Nanobody variants against an archaeal Archease domain-containing protein

Target sequence: MRSFGSSRSAIGDHVPWSVIETTADMGLRIEGTVSWPETIEHAIQGLQTFALISGLDIQSKVSDPIRILRTSSGKIIDYERDLVRILDEIVYRNDVQEEWILRVEVSMDEVSYTISPHVIDASKAVRSVEVKAITRHSLCVKPSDESTDMWYAQVILDL

Starting nanobody (VHH) sequence: QVQLQESGGGLVQAGGSLRLSCTTSGRTDSIVAISWFRQAPGEEREFVGAISWVIVSTYYADSVKGRFTISRDNAKNTFYLQMNSLKTEDTAVYYCAALAIVEENGKNGFGQYWGQGTQVTVSS

This is the structural model for those sequences.
Amino acid sequence: MRSFGSSRSAIGDHVPWSVIETTADMGLRIEGTVSWPETIEHAIQGLQTFALISGLDIQSKVSDPIRILRTSSGKIIDYERDLVRILDEIVYRNDVQEEWILRVEVSMDEVSYTISPHVIDASKAVRSVEVKAITRHSLCVKPSDESTDMWYAQVILDL
Amino acid sequence: QVQLQESGGGLVQAGGSLRLSCTTSGRTDSIVAISWFRQAPGEEREFVGAISWVIVSTYYADSVKGRFTISRDNAKNTFYLQMNSLKTEDTAVYYCAALAIVEENGKNGFGQYWGQGTQVTVSS
């Protein structure tokens, strides 16, 4: 799989996500995660870090779980479609809710994802940019296999 | 963990200029943004401006836009707040802060670290 644009790691080895710069847009690359839930967790953290530059009080608390139905049930997972649907839900919530999600824990079963967010009051967050949508441009999820124990995902953001 | 130290505060006449410095140390490779806040007596701490390492851009509160500039000296882990056209309303303790990735219960989260503050007093 060929990555789009140039990659720039913001914080080195501390997280498995990094920012991709393109001529017109920016995106996220997640690599080195060991499960699908962990990949989703870091995609959300990258998205929310991308838009957040600082806060007055970032002591977070657990908020109500978010349930998102899988595109397909059972053992077959449509990774790319589900990633976009999950990230779109976060983008929607950034626009309408009084809480800002900093990070999440993710679990799943054969029907749905359960996303357990850690939030701060949105009034305490300084937000740098508005992500309008998650695009399907260069969208990619590569599950781990026996030769690598690591996942890869990338997504381009509409700003 | 990250340590921050502000310097450069003092007394200045309205219309004047002052440059604050913020020197960072410790685990500075975990920093995603450096920001400046200020607090006048009896007020809540308010956002002044920031520089994001993630998207490499600067942001300012409306009250200081066009008058204040944030810059950095990568060789010295030092960040600056250049304050021009100062007003008496700018009188406050100024703090630098770092937003950093930290490990929380085996997961990556965010921490925010603060300097001790430096007093800026603008006289009429």

The site combines target loops around H14 and from F50 to I58 with helix residues Q45 and T49 and strand residues M26 and L102. Numbering runs sequentially along each chain, not by an antibody scheme. All structures and binding changes here are computed predictions, not measurements. Each round alters the best design so far, called the template.

Round 1. The substitutions are S to N at position 30 in CDR1 and Q to R at position 112 in CDR3. S30 rests on target H14, while Q112 touches target I58 and hydrogen-bonds to target S54 and the G55 backbone. If you make both, predicted binding drops sharply, so the template stays. No reliable pose emerges. Arginine may fit poorly among glutamine's partners, but either change could be responsible.

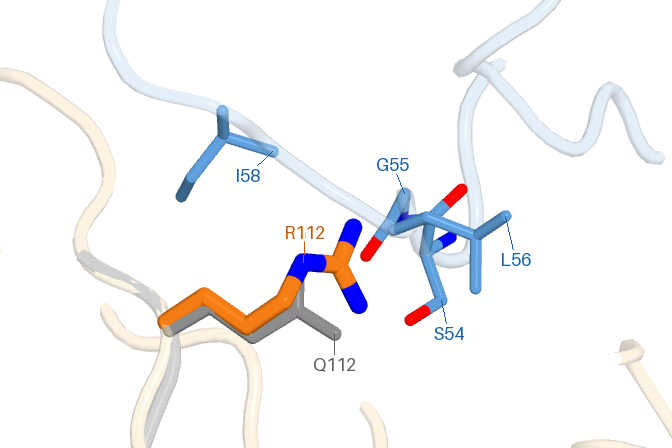
Q to R at position 112, overlaid on the template's pose, with the old side chain gray, the new one orange and target S54, G55, L56 and I58 blue. Throughout, dashed lines are the polar contacts of just the one model drawn; the description keeps to bonds found in a majority of the models.

Round 2. This round combines V to L at position 56, I to Q at position 101 and F to Y at position 110. V56 in CDR2 grazes target R8. In CDR3, I101 meets target V15 and F110 lies against target Q45, T49 and L102. The trio seems strongly unfavorable to modelled binding and is dropped. The binder cannot be placed with confidence, perhaps because two hydrophobic contacts acquire polar groups.

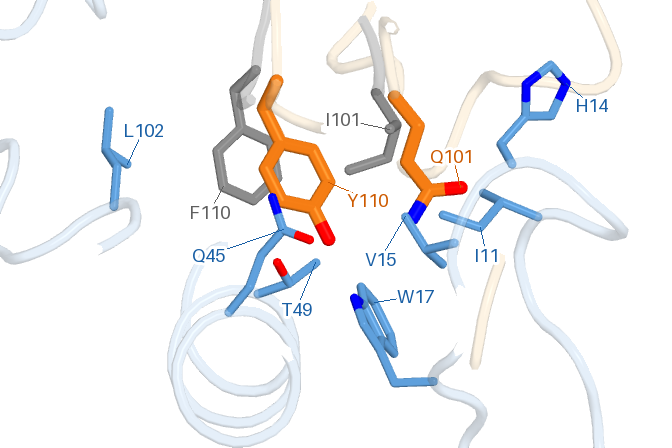
F to Y at position 110 and I to Q at position 101, overlaid near target V15, Q45, T49 and L102.

Round 3. Next come S to M at position 35 in CDR1 and F to T at position 110. S35 hydrogen-bonds to target S54, and F110 covers target Q45, T49 and L102. What they produce is much weaker predicted binding, and neither is kept. The pose is uncertain. Methionine lacks the hydroxyl and threonine the broad ring, and either loss could matter.

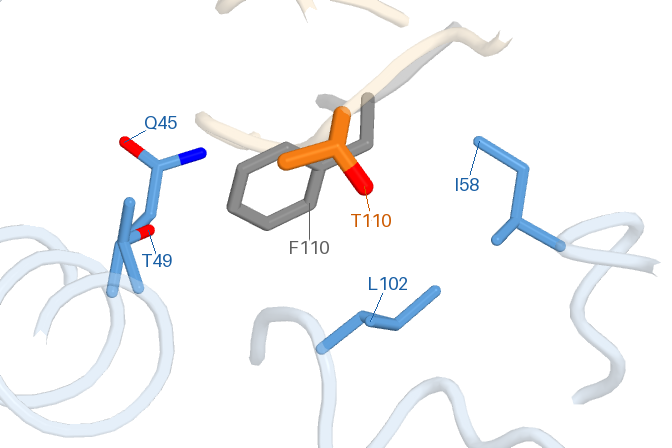
F to T at position 110, overlaid near target Q45, T49, I58 and L102.

Round 4. The substitution is G to D at position 109 in CDR3, where glycine only brushes target Q45 and R103. This binder is predicted to engage the target more tightly than the template does, and replaces it. D109 lies against target R103 and forms a salt bridge with it, while binder L99 gains contact with target I53. Pairing an acid with the target's arginine probably explains the gain.

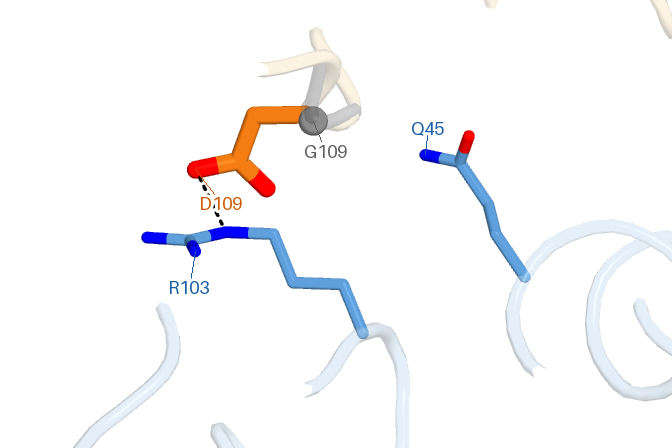
G to D at position 109, with target Q45 and R103.

Round 5. The substitution is F to H at position 110, whose ring sits on target T49 and L102. If you make it, computed binding falls steeply, so F110 stays. No dependable pose results. Histidine is aromatic but smaller and more polar, which suggests that this patch needs a large nonpolar ring.

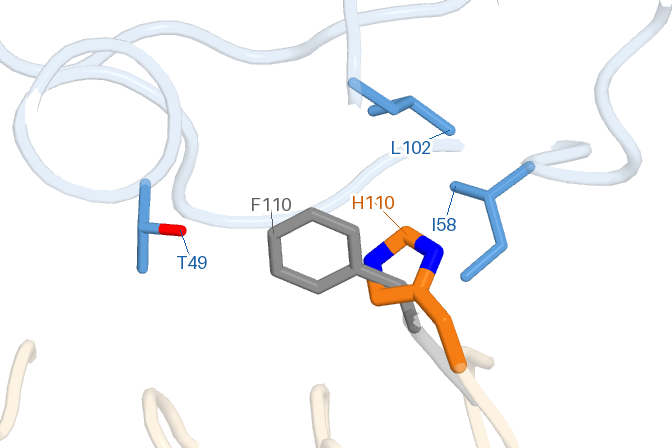
F to H at position 110, overlaid near target T49, I58 and L102.

Round 6. CDR3 receives L to M at position 99 and D to S at position 109. L99 touches target L52 and I53, and D109 pairs with target R103. Together they appear unfavorable to predicted binding, and the template holds. M99 keeps only target I53, while S109 just skims target Q45 and R103. Other contacts come and go, but the lost salt bridge, the reduced packing or both are likely causes.

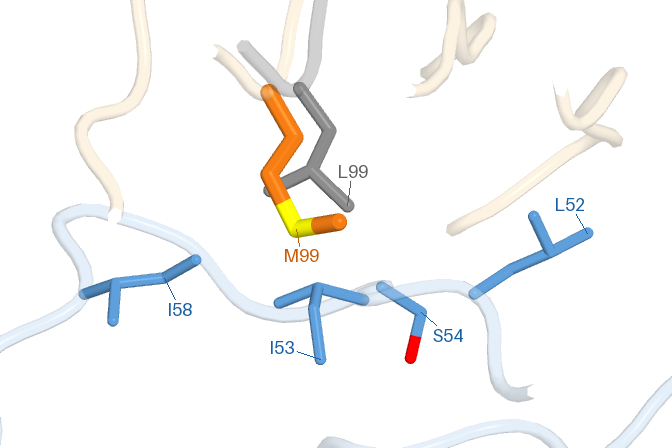
L to M at position 99, with target L52, I53, S54 and I58.

Round 7. The pair is D to S at position 29 in CDR1 and W to L at position 53 in CDR2. D29 leans on and hydrogen-bonds to target H14, and W53 touches target A10. The result is tighter modelled binding, and both enter the template. S29 keeps the hydrogen bond, while L53 has no lasting partner. These contacts do not explain the gain.

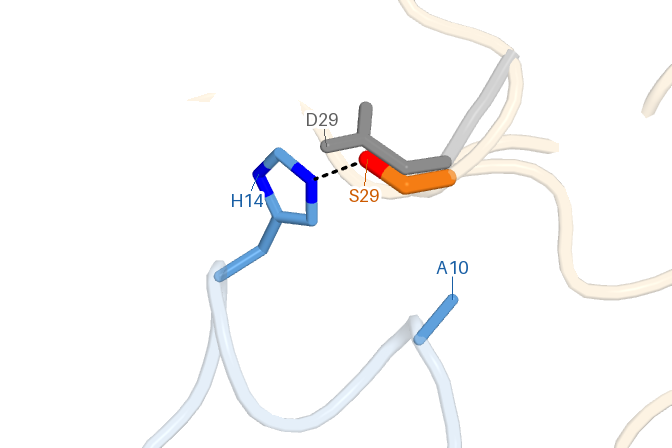
D to S at position 29, with target A10 and H14.

Round 8. The substitutions are S to M at position 29, V to W at position 54 in CDR2 and N to T at position 108 in CDR3. S29 bonds to target H14, and V54 grazes target W17, V19 and T49. N108 hydrogen-bonds with target H14 and Q45 and touches V15 and H42. This binder is expected to hold the target far less tightly than the template does, and is discarded. W54 settles against target I11, W17 and V19, but M29 and T108 make only glancing contacts. The lost hydrogen bonds may outweigh the added packing.

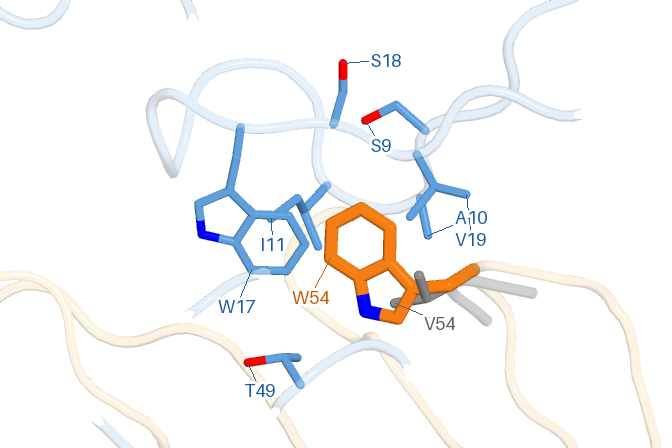
V to W at position 54, with target I11, W17, V19 and T49.

Round 9. The substitution is A to L at position 50 in CDR2, where alanine touches target I53. If you make it, predicted binding stays about level, and the template keeps A50. L50 meets target L52 instead. Binder R45 and F47 gain contacts while A33 and S35 lose theirs, so the changes may cancel.

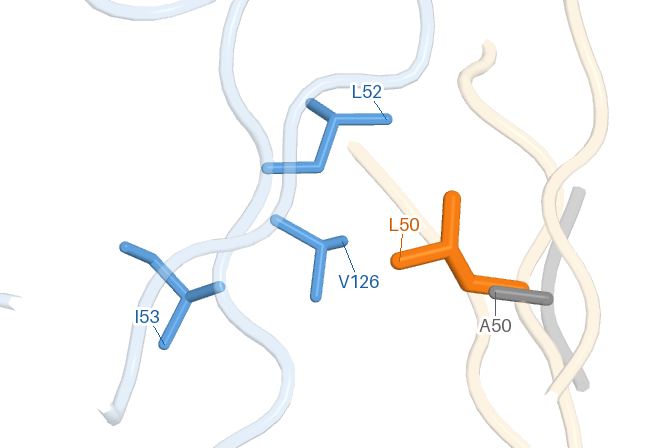
A to L at position 50, with target L52, I53 and V126.

Round 10. CDR1 receives R to Y at position 27, where arginine hydrogen-bonds to target H14. It seems unfavorable to computed binding and is not kept. Y27 hardly reaches that histidine, and binder Q112 loses its bond to target S54. A rigid ring may be less able than flexible arginine to find a polar partner on this loop.

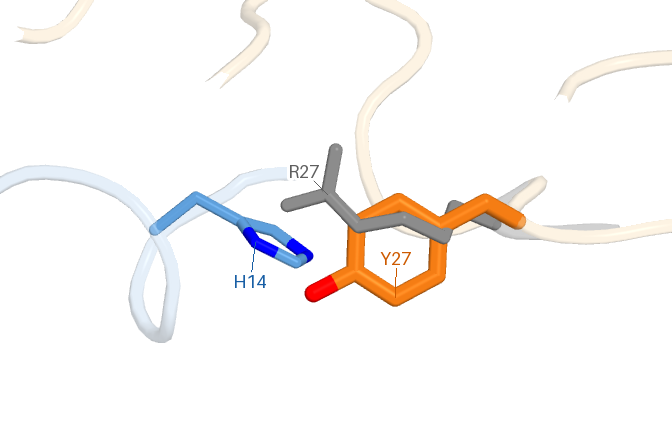
R to Y at position 27, with target H14.

Round 11. The pair is S to P at position 29 and Q to V at position 112. S29 bonds to target H14, while Q112 bonds to target S54 and G55 and touches I58. What they produce is weaker predicted binding, so the template stands. P29 rests on target H14 and V112 on target I58, without the hydrogen bonds. Packing alone probably cannot replace those bonds, though neither position is isolated.

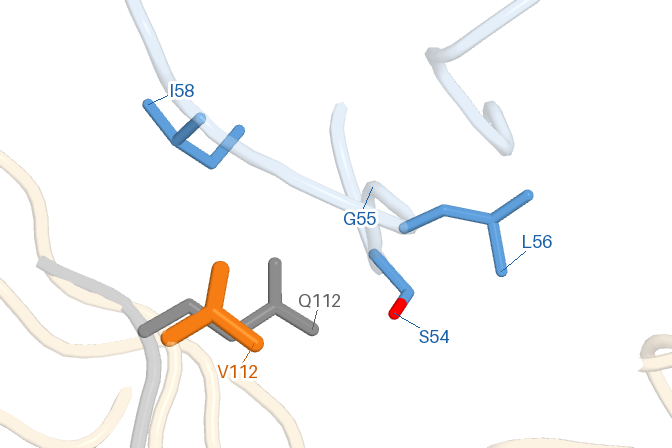
Q to V at position 112, with target S54, G55, L56 and I58.

Round 12. The substitution is G to R at position 111 in CDR3, where glycine skims target I58. The modelled binder engages the target about as tightly as the template, which stays. R111 finds no steady partner. Binder V54 and I101 gain contacts as CDR1 loses contacts with target H14, apparently an even trade.

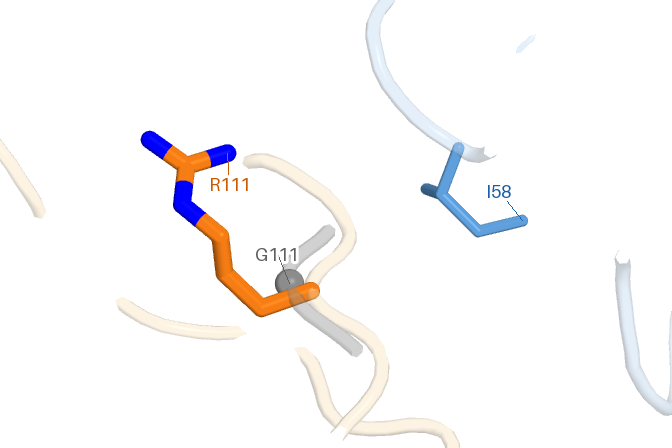
G to R at position 111, with target I58.

Round 13. CDR1 receives A to L at position 33, where alanine sits against target I53. If you make this substitution, predicted binding goes far down, so A33 remains. L33 touches target I53 and S54, but binder S35 and Q112 both lose their hydrogen bonds to that serine, and binder F47 leaves target V126. The extra bulk probably crowds the target loop away from its partners.

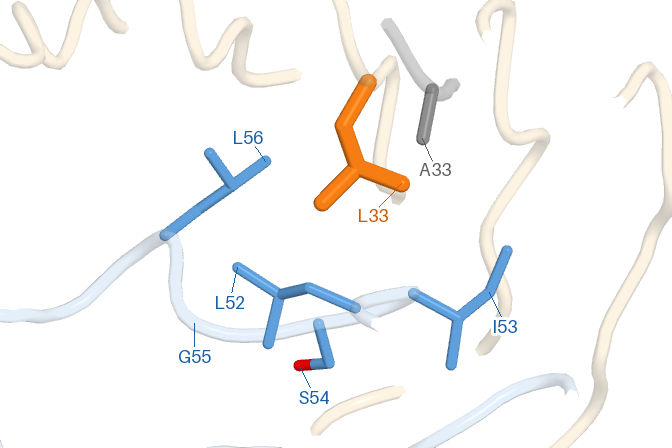
A to L at position 33, with target L52 through L56.

Round 14. This round combines A to M at position 33, L to H at position 99 and F to L at position 110. A33 touches target I53, L99 target L52, and F110 target Q45 and L102. The set appears highly unfavorable to predicted binding and is dropped. No trustworthy pose is found. Crowding at 33, polarity at 99 and the missing ring at 110 are all plausible causes.

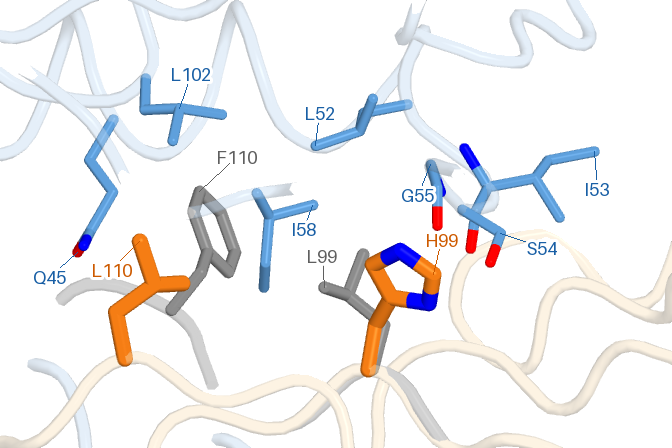
F to L at position 110 and L to H at position 99, overlaid near target Q45, L52, I53 and L102.

Round 15. The substitution is V to D at position 56, where valine has no consistent target contact. It produces tighter computed binding and joins the template. D56 has no steady partner either. Binder R45, F47 and A50 gain contacts along the target's L52 to L56 stretch, while binder V32, A33 and S35 lose contacts. A similar exchange is neutral in round 9, so the gain is unexplained.

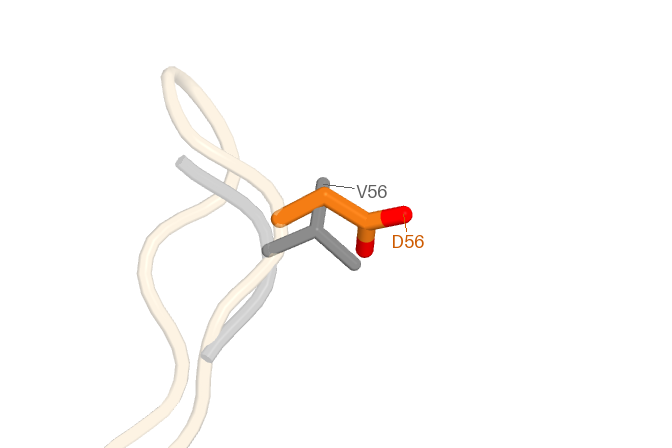
V to D at position 56, with no target residue near enough to draw.

Round 16. The substitutions are I to L at position 55 in CDR2, G to Y at position 111 and Q to E at position 112. I55 touches target V19, M26, F50 and V129, and G111 grazes target I58. Q112 meets target I58 and bonds to the G55 backbone. This binder is predicted to engage the target more tightly than the template does, and all three carry forward. In a shifted pose, L55 trades target V129 for A51, and Y111 makes no lasting contact. E112 hydrogen-bonds to target S54 and the backbone of G55 and L56, plausibly because a carboxylate suits the loop's amide groups. CDR1 gives up contacts with target H14, and binder R27 forms a salt bridge with target D13. This round alone cannot apportion the credit.

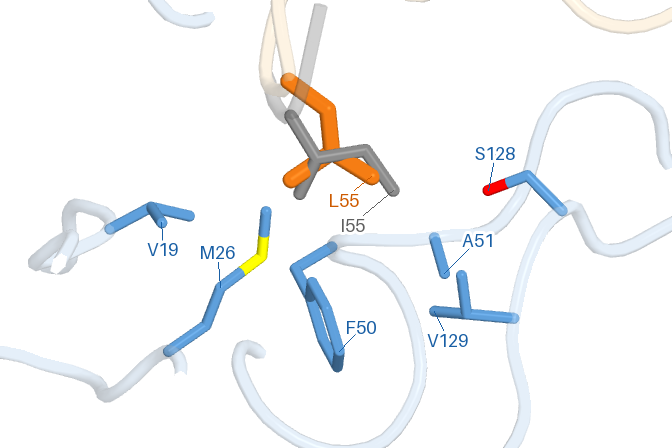
I to L at position 55, with target V19, M26, F50, A51 and V129.

Round 17. The substitution is L to I at position 55, where leucine lies against target V19, M26, F50 and A51. If you make it, predicted binding goes down, so L55 stays. I55 retains only target M26 and F50, and binder N108 loses a backbone hydrogen bond to target R103. The two side chains are isomers, so leucine's branching farther from the backbone probably fits this patch better.

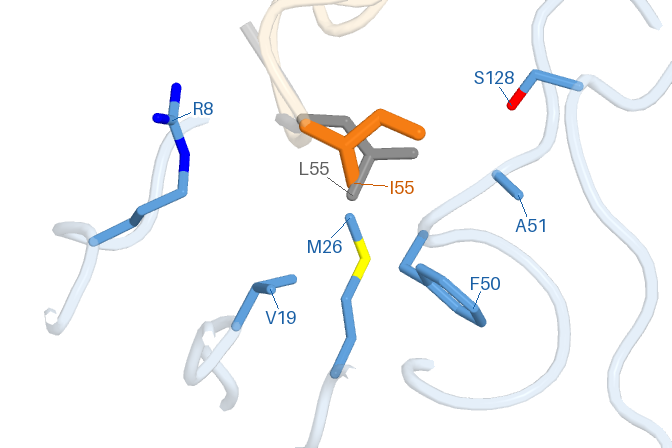
L to I at position 55, with target V19, M26, F50 and A51.

The best design of the series comes from round 16 and differs from the start by carrying S29, L53, L55, D56, D109, Y111 and E112. Its interface is confidently modelled, and its predicted binding is far better than the start's.

Final sequence: QVQLQESGGGLVQAGGSLRLSCTTSGRTSSIVAISWFRQAPGEEREFVGAISLVLDSTYYADSVKGRFTISRDNAKNTFYLQMNSLKTEDTAVYYCAALAIVEENGKNDFYEYWGQGTQVTVSS

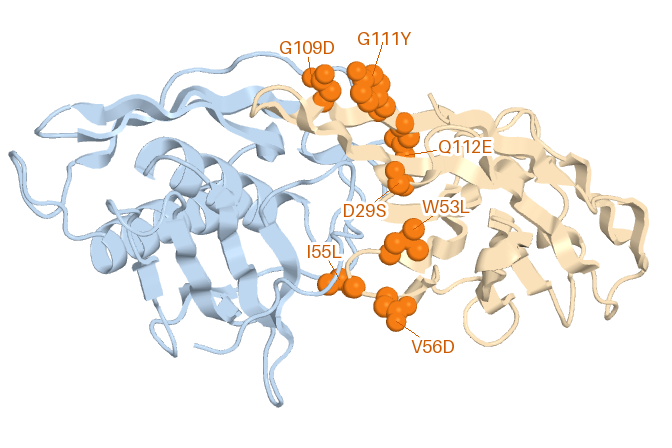
The final complex, with the target pale blue, the binder pale orange and side chains that differ from the start as orange spheres.

The predictions favor a binder that pairs closely fitted hydrophobic side chains with well-placed acids. Phenylalanine suits position 110, over target Q45, T49 and L102, and leucine suits position 55, against target V19, M26, F50 and A51. Around target I53 to L56, the favored arrangement has a small A33, a hydrogen-bonding S35, a nonpolar L99 and the framework aromatics F37, F47 and W114.

Aspartate is favored at 109, near target R103, although that salt bridge is not seen in the final pose, and at 56 for no clear structural reason. Arginine is preferred to tyrosine at 27. Glutamate at 112 fits the target loop's backbone, though it is only tested alongside other substitutions.

The predictions argue against bulk at 33 and against replacing F110. Less firmly, since those substitutions come in groups, they also argue against giving up the hydrogen bonds at 108 and 112.